Researcher: A lone tyrosine sits in a loop at the binding site of our target, a 2Fe-2S ferredoxin-type domain-containing protein from Alteromonadales.

The target sequence is: MTKITFIEANGKHKTVEAENGLSLMVAAMENNITGIPAICNGCCSCGTCLVEFSREDLALTSTKYFGEEQVLEKLKNSNSKSRLACQVIVSDKLANSRVQVI

The starting minibinder, 93 residues long, is: GASLKEAVDIVQGFSDEEENRLIENSEFMRDVAELPEVKEVLARKDLSFLEKLKRIKEIFERNAHKFSSPAQRNIRYWLDELIAQFAIAEANQ

In silico complex, binder last:
């Protein structure tokens, strides 16, 4: 279990205990985080699970795969600190990290 | 965040090779992509990506016992999301 703090779009902070090995998207869905697309939530895409880290926390995330970079380049609201939540794997390295929901 | 329209437009613009790479290079889907039956499905030029995803879902479920509980949940959520997306995309063609 790893403690992660999501910052929802409305500024609300939610700290959750996430099972190691889950994707960040699944961890968010299981903990009812608003604003990260679920399979059935109408945004319907790994490409819409956009989150932002600090540079320090970003360095602790799992490595981007090539396809993720292509999707991020096409998204209007992405920047150098962006990741797709579905591609970030929860691990002990991310303990106490803060995830801004976009 | 990204809109549904943006997400659909991005995925609809992928070539067959880019679609296959969504599966082959995903951090948690790599082991699914190594299954021989999945490799055969991805090589099929006669299948739409939606048809490939549905077959891969079936293959995964038959092999789910080979994966950890977190891996199964990641894979299942991801496959179900893509199937829903491509079903929407095909309905709009």
């Amino acid at each position: 279990m790893t403690k992660i703090t999501f910052i929802e779009a409305n500024g609300k902070h939610k700290t959750v205990e996430a099972e190691n090995g889950l994707s960040l998207m699944v961890a968010a869905m299981e903990n009812n985080i608003t604003g990260i697309p679920a399979i059935c939530n109408g945004c319907c895409s790994c490409g819409t699970c956009l989150v932002e880290f600090s540079r320090e926390d970003l360095a602790l995330t799992s490595t981007k795969y090539f396809g993720e970079e292509q999707v991020l380049e096409k998204l209007k609201n992405s920047n150098s600190k962006s990741r797709l939540a579905c591609q970030v794997i929860v691990s002990d390295k991310l303990a106490n990290s803060r995830v801004q929901v976009i | 965040g990204a809109s549904l329209k943006e997400a659909v437009d991005i995925v609809q613009g992928f070539s067959d090779e880019e679609e296959n790479r969504l599966i082959e290079n995903s951090e948690f889907m790599r082991d699914v992509a190594e299954l021989p039956e999945v490799k055969e499905v991805l090589a099929r030029k006669d299948l739409s990506f939606l048809e490939k995803l549905k077959r891969i879902k079936e293959i995964f479920e038959r092999n789910a016992h080979k994966f950890s509980s977190p891996a199964q949940r990641n894979i299942r959520y991801w496959l179900d999301e893509l199937i829903a997306q491509f079903a929407i995309a095909e309905a709009n063609q």

Modeller: All structures and outcomes here are computed, and none has experimental confirmation. Each candidate makes one swap in the binder and is compared with the best design so far.

Researcher: What is the expected outcome of I10A, in helix 1?

Modeller: Binding is likely comparable. Isoleucine rests against target V71, K74 and L75, whereas alanine meets target S45, and binder W78 picks up target G42. The new contacts may offset the lost hydrophobic packing. The starting design stays.

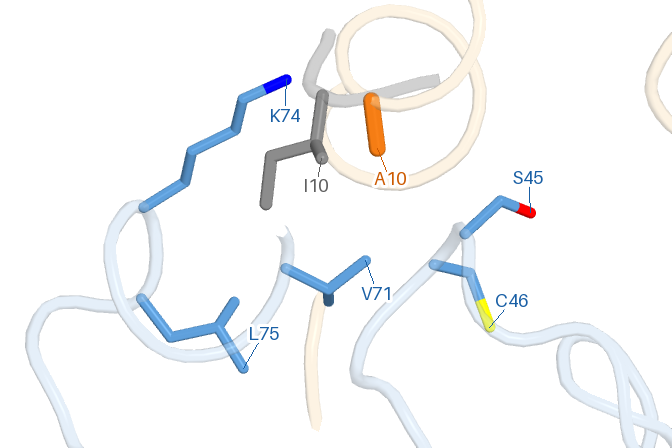
I10A is shown with the old side chain gray, the new one orange, and target residues including S45, V71, K74 and L75 blue. The close-ups each come from a single predicted structure, whose polar contacts are dashed; the discussion ignores those that don't recur across predictions.

Researcher: Does R73L, in helix 6, make the binder less effective?

Modeller: No, it is predicted to be about equally effective. Leucine gives up the salt bridges to target E19 and E30 but still lies against target L22, which suggests those bridges are dispensable. Arginine stays.

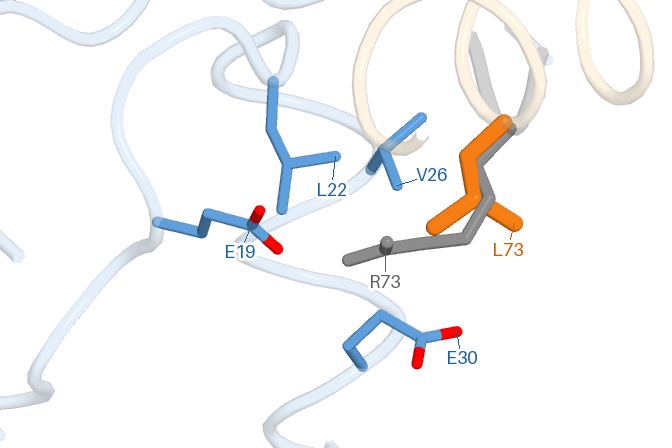
R73L is shown beside target E19, L22 and E30.

Researcher: Would I10V be worth keeping?

Modeller: Not especially; predicted binding barely changes. Valine, one carbon smaller, keeps target V71 and K74 but misses L75. Like alanine, it suggests that bulk matters little here.

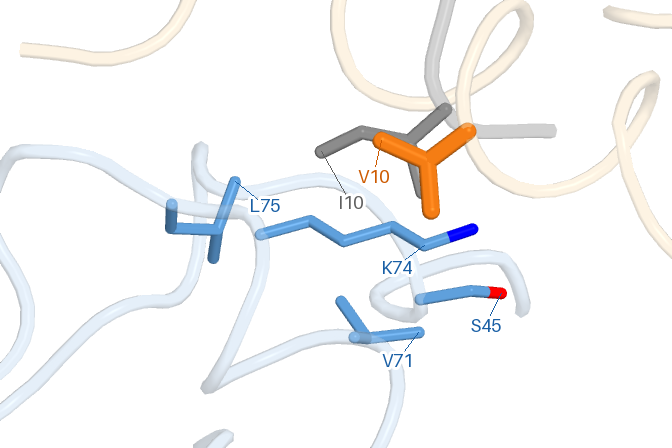
I10V appears with target V71, K74 and L75.

Researcher: How should N74I, in helix 6, fare?

Modeller: Binding is likely impaired. Asparagine hydrogen-bonds to the backbone of target G21 and S23 and nestles against target L22 and S23. Isoleucine's side chain cannot form those bonds, which may be why this candidate has no reliable placement.

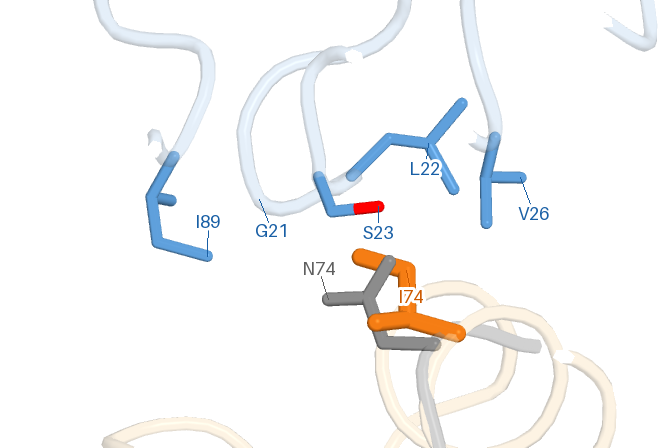
N74I is laid onto the earlier design's pose, beside target G21, L22 and S23.

Researcher: Does L4I, in helix 1, weaken binding?

Modeller: No, expected binding is about equal. Leucine has no consistent partner, while isoleucine reaches target I39 and binder Y77 gains target A38. The extra contacts bring no clear benefit, so leucine stays.

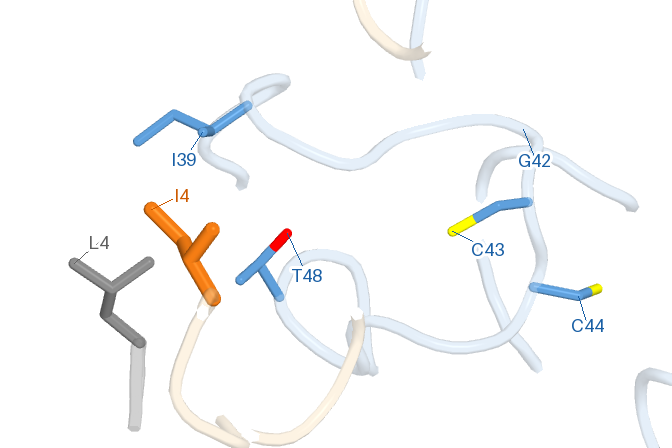
L4I is shown with target I39, C43 and T48.

Researcher: Is E6K, in the same helix, worth adopting?

Modeller: Not especially; modelled binding hardly moves. Glutamate forms a salt bridge with target K76, whereas lysine only grazes target I39 as the binder repositions. This bridge also seems optional.

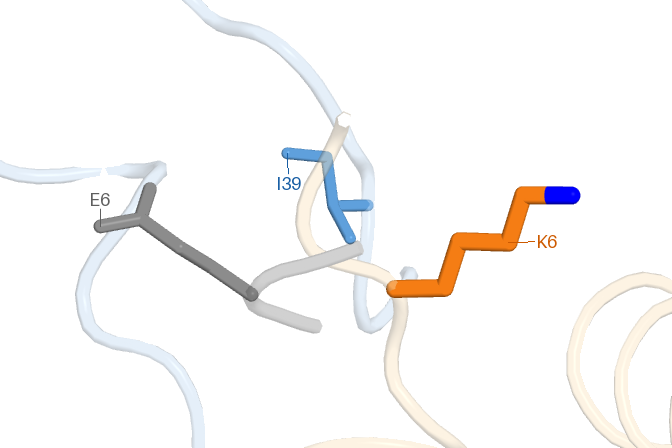
E6K appears with target I39, the old binder laid onto the new pose.

Researcher: What is expected of A2L, near the binder's amino terminus?

Modeller: Binding is likely impaired. Alanine just brushes target T48 and L75, and with leucine the binder's placement becomes uncertain. There may be too little room for a larger side chain, though that is an inference.

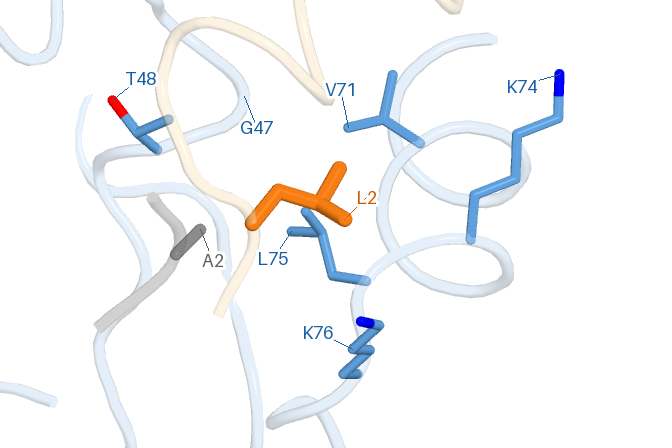
A2L is overlaid on the earlier design's pose, with target G47, T48 and L75.

Researcher: Does N25E, in the loop after helix 2, make the binder less effective?

Modeller: No, it is predicted to be more effective, and it becomes the best design so far. Both side chains lie against the target's tyrosine, Y65. The swap adds a negative charge, but the contacts do not explain the gain.

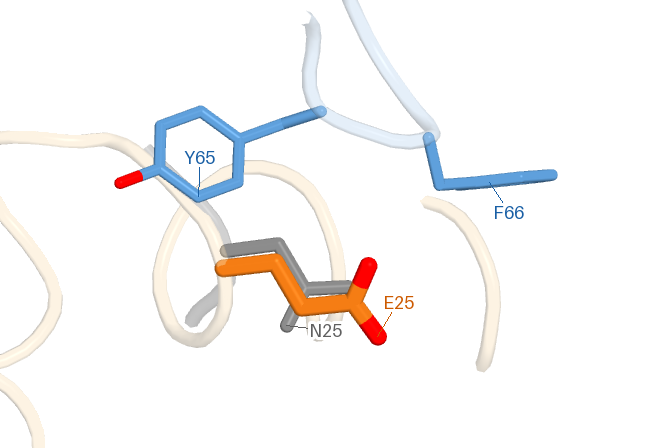
N25E is shown beside target Y65 and F66.

Researcher: Would E6G be worth adding?

Modeller: Not especially; predicted binding is much the same. Glutamate now leans on target L75, while glycine has no lasting contact. The binder shifts and its L22 meets target Y65, perhaps compensating.

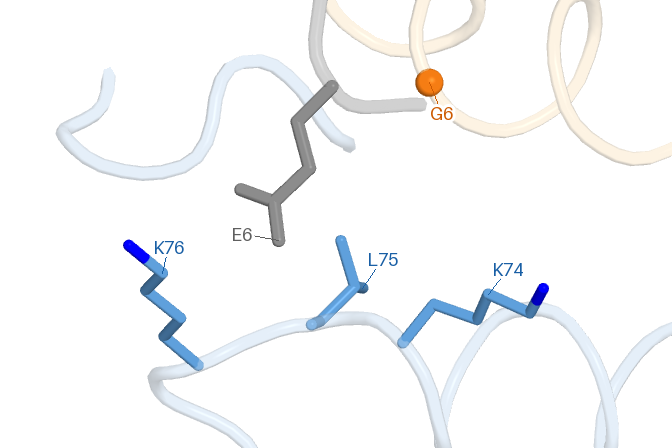
E6G appears with target K74, L75 and K76.

Researcher: What is the outlook for F28V, in the loop after helix 2?

Modeller: Binding is likely improved, and the swap is carried forward. Phenylalanine only skims target C86, Q87 and I89, and valine skims these and S23. Binder E27 gains a backbone hydrogen bond to target Q87, so the smaller side chain may let the loop settle better.

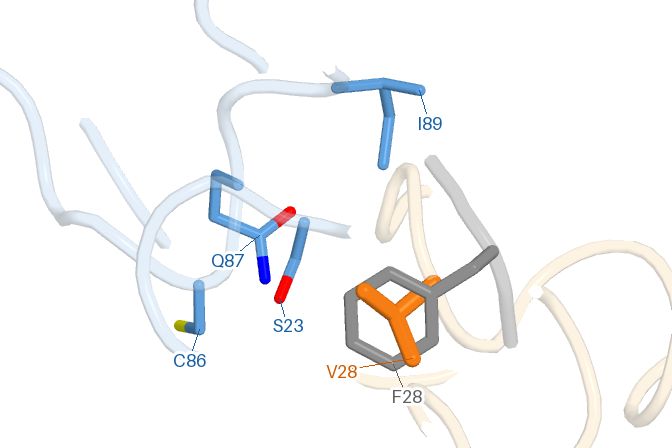
F28V is shown among target S23, C86, Q87 and I89.

Researcher: Does R73E make the binder less effective?

Modeller: Yes, far less effective in the prediction. Glutamate still touches target L22, but the salt bridges give way to a negative charge near target E30. Binder E6 and I10 also lose target L75. Since leucine is tolerated here, repulsion is a likelier cause than the missing bridges.

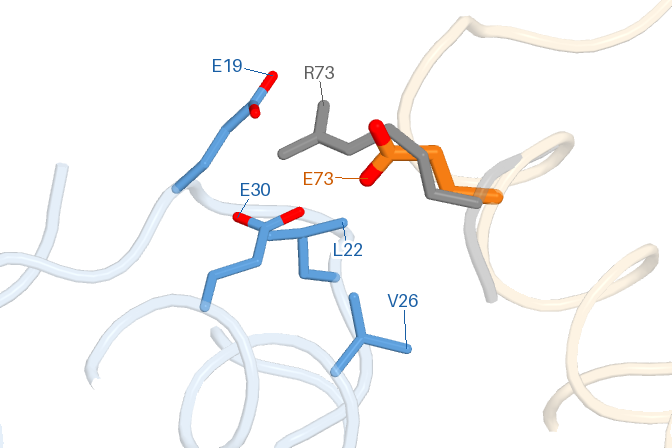
R73E appears beside target E19, L22 and E30.

Researcher: Would N74I be worth keeping with N25E/F28V in place?

Modeller: No, predicted binding declines sharply. Again no dependable pose emerges, consistent with asparagine's hydrogen bonds to the backbone of target G21 and S23 anchoring helix 6.

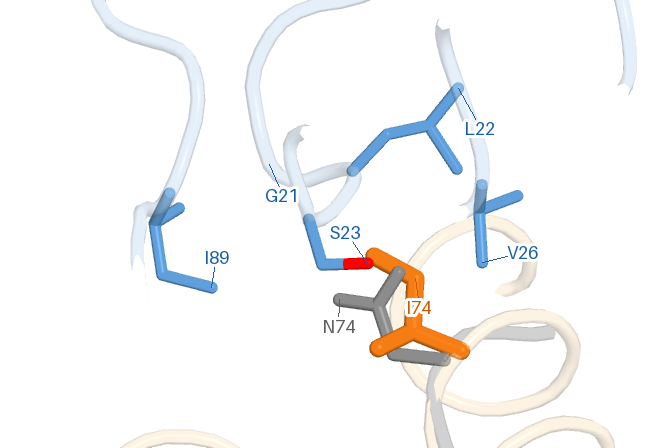
N74I is superimposed on the earlier design's pose, near target G21, S23 and V26.

Researcher: How should E18K, in helix 2, compare?

Modeller: Binding is likely impaired. Either side chain rests on target F66, though binder E6 loses its hydrogen bond to the backbone of target K76. The charge reversal may be unfavorable, but the local contacts do not show why.

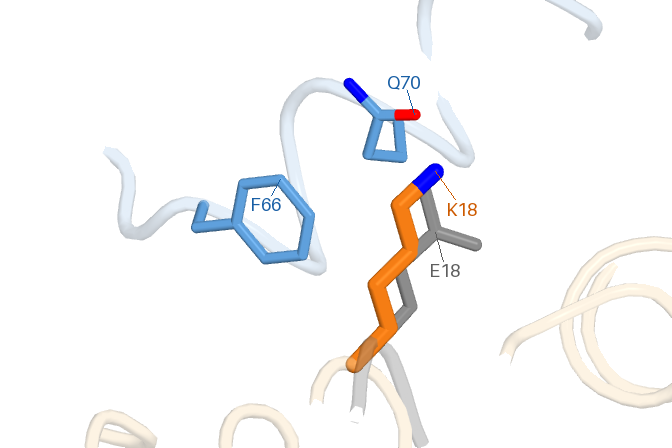
E18K is shown with target F66 and Q70.

Researcher: Does the loop swap E27A weaken binding?

Modeller: No, it is expected to strengthen it, and it joins N25E/F28V. Alanine lets go of target Y65 but keeps contact with target Q87 and I89, including the backbone hydrogen bond to Q87. That bond needs no long side chain, and dropping the carboxylate may lower the cost of shedding water.

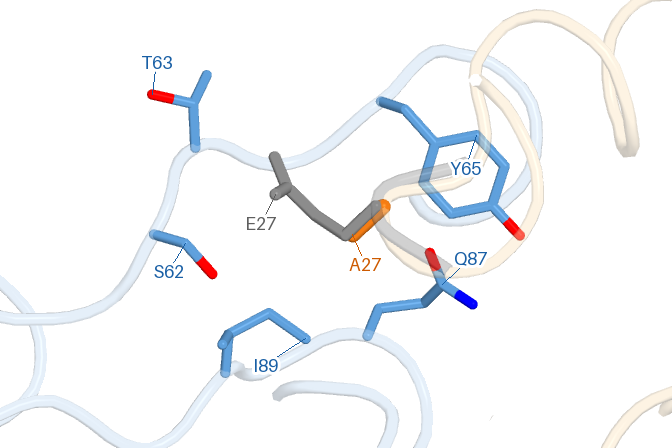
E27A appears with target Y65, Q87 and I89.

Researcher: Is S26R, next door, worth adopting?

Modeller: No, modelled binding falls steeply. Serine hydrogen-bonds to target Q87, while arginine merely lies against it. The binder moves, and its A2 loses target T48, L50 and L75. A small polar side chain seems to fit this spot better.

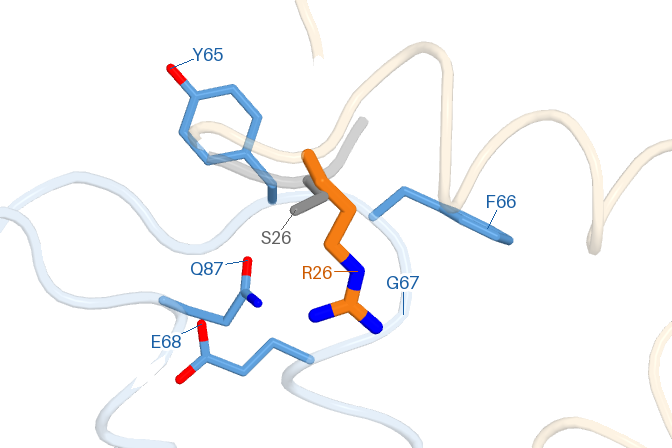
S26R is shown near target Y65, E68 and Q87.

Researcher: What is expected of Q85L, in helix 6?

Modeller: Binding is likely much improved, making this the best design so far. Glutamine hardly reaches target C46, whereas leucine sits against it, plausibly a better match for the weakly polar sulfur. The pose also changes: binder A2 trades target T48, L50 and L75 for a backbone hydrogen bond with G47, and binder G1 forms one with target I102. That rearrangement may contribute.

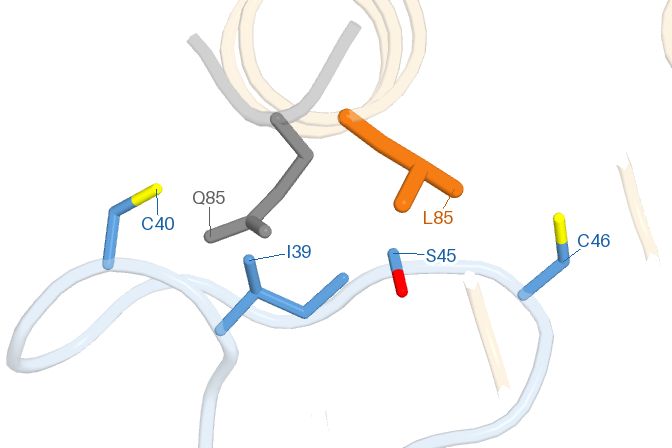
Q85L appears beside target I39, S45 and C46.

Researcher: Does L22M, in the binder's helix 2, make it less effective?

Modeller: Yes, it is predicted to be far less effective. Leucine lightly touches target G67, Q70 and V71, while methionine brushes target S45 and Y65. Despite some new contacts, binder F14 loses target K74, and binder R21 and the E18 backbone lose hydrogen bonds to target Q70. Branched leucine may hold this region in place better than flexible methionine.

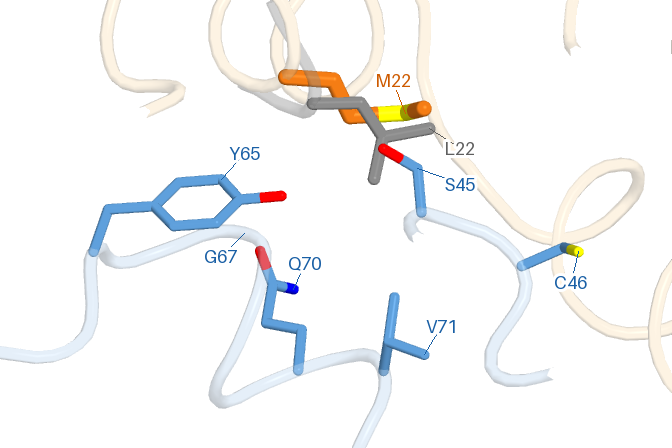
L22M is shown with target S45, Y65, Q70 and V71.

Researcher: Would E81D, in helix 6, be worth keeping?

Modeller: Not especially; expected binding barely changes. The shorter aspartate keeps the charge and the contact with target C43, and adds C44. Glutamate stays.

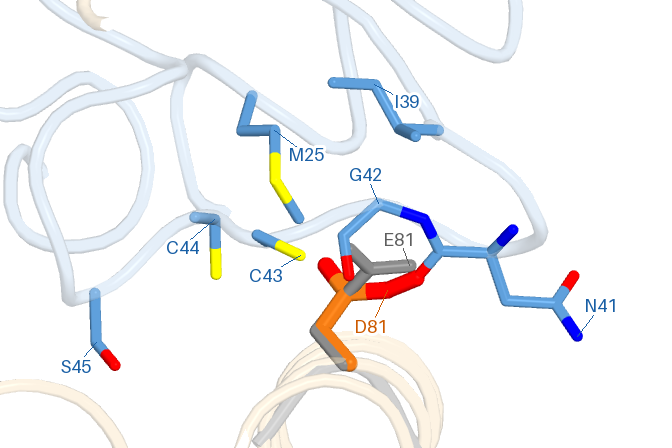
E81D appears beside target C43 and C44.

Researcher: Which design is best overall?

Modeller: The one carrying N25E/E27A/F28V/Q85L, predicted to bind far better than the start, with a confidently modelled interface.

Its sequence is: GASLKEAVDIVQGFSDEEENRLIEESAVMRDVAELPEVKEVLARKDLSFLEKLKRIKEIFERNAHKFSSPAQRNIRYWLDELIALFAIAEANQ

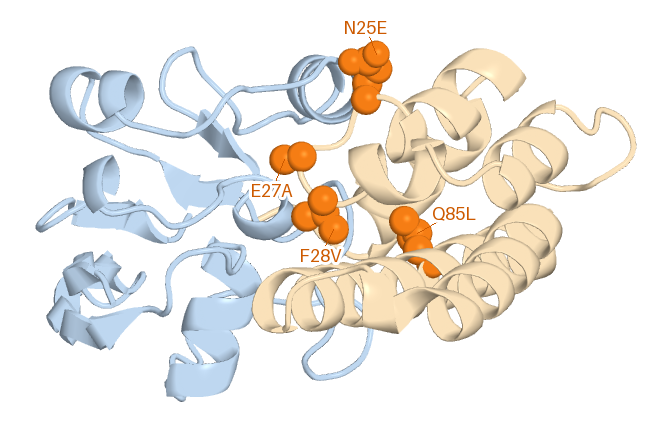
The whole final complex shows the target in pale blue, the binder in pale orange, and the N25E/E27A/F28V/Q85L side chains as orange spheres.

Researcher: What does this target want from a binder?

Modeller: On binder helix 6, the predictions favor asparagine at 74 to hydrogen-bond with the backbone of target G21 and S23, and hydrophobic leucine at 85 against target C46. Binder position 73 accepts arginine or leucine, but glutamate, close to target E30, is strongly disfavored.

In the binder loop facing target Y65, Q87 and I89, they favor glutamate at 25, a hydrogen-bonding serine at 26, and compact alanine and valine at 27 and 28. Helix 2 does best keeping E18 and L22 near target Q70, while binder positions 4, 6, 10 and 81 tolerate the swaps tried.

Predicted binding suffers with lysine at binder position 18, methionine at 22, isoleucine at 74, or a bulky side chain at 2 or 26.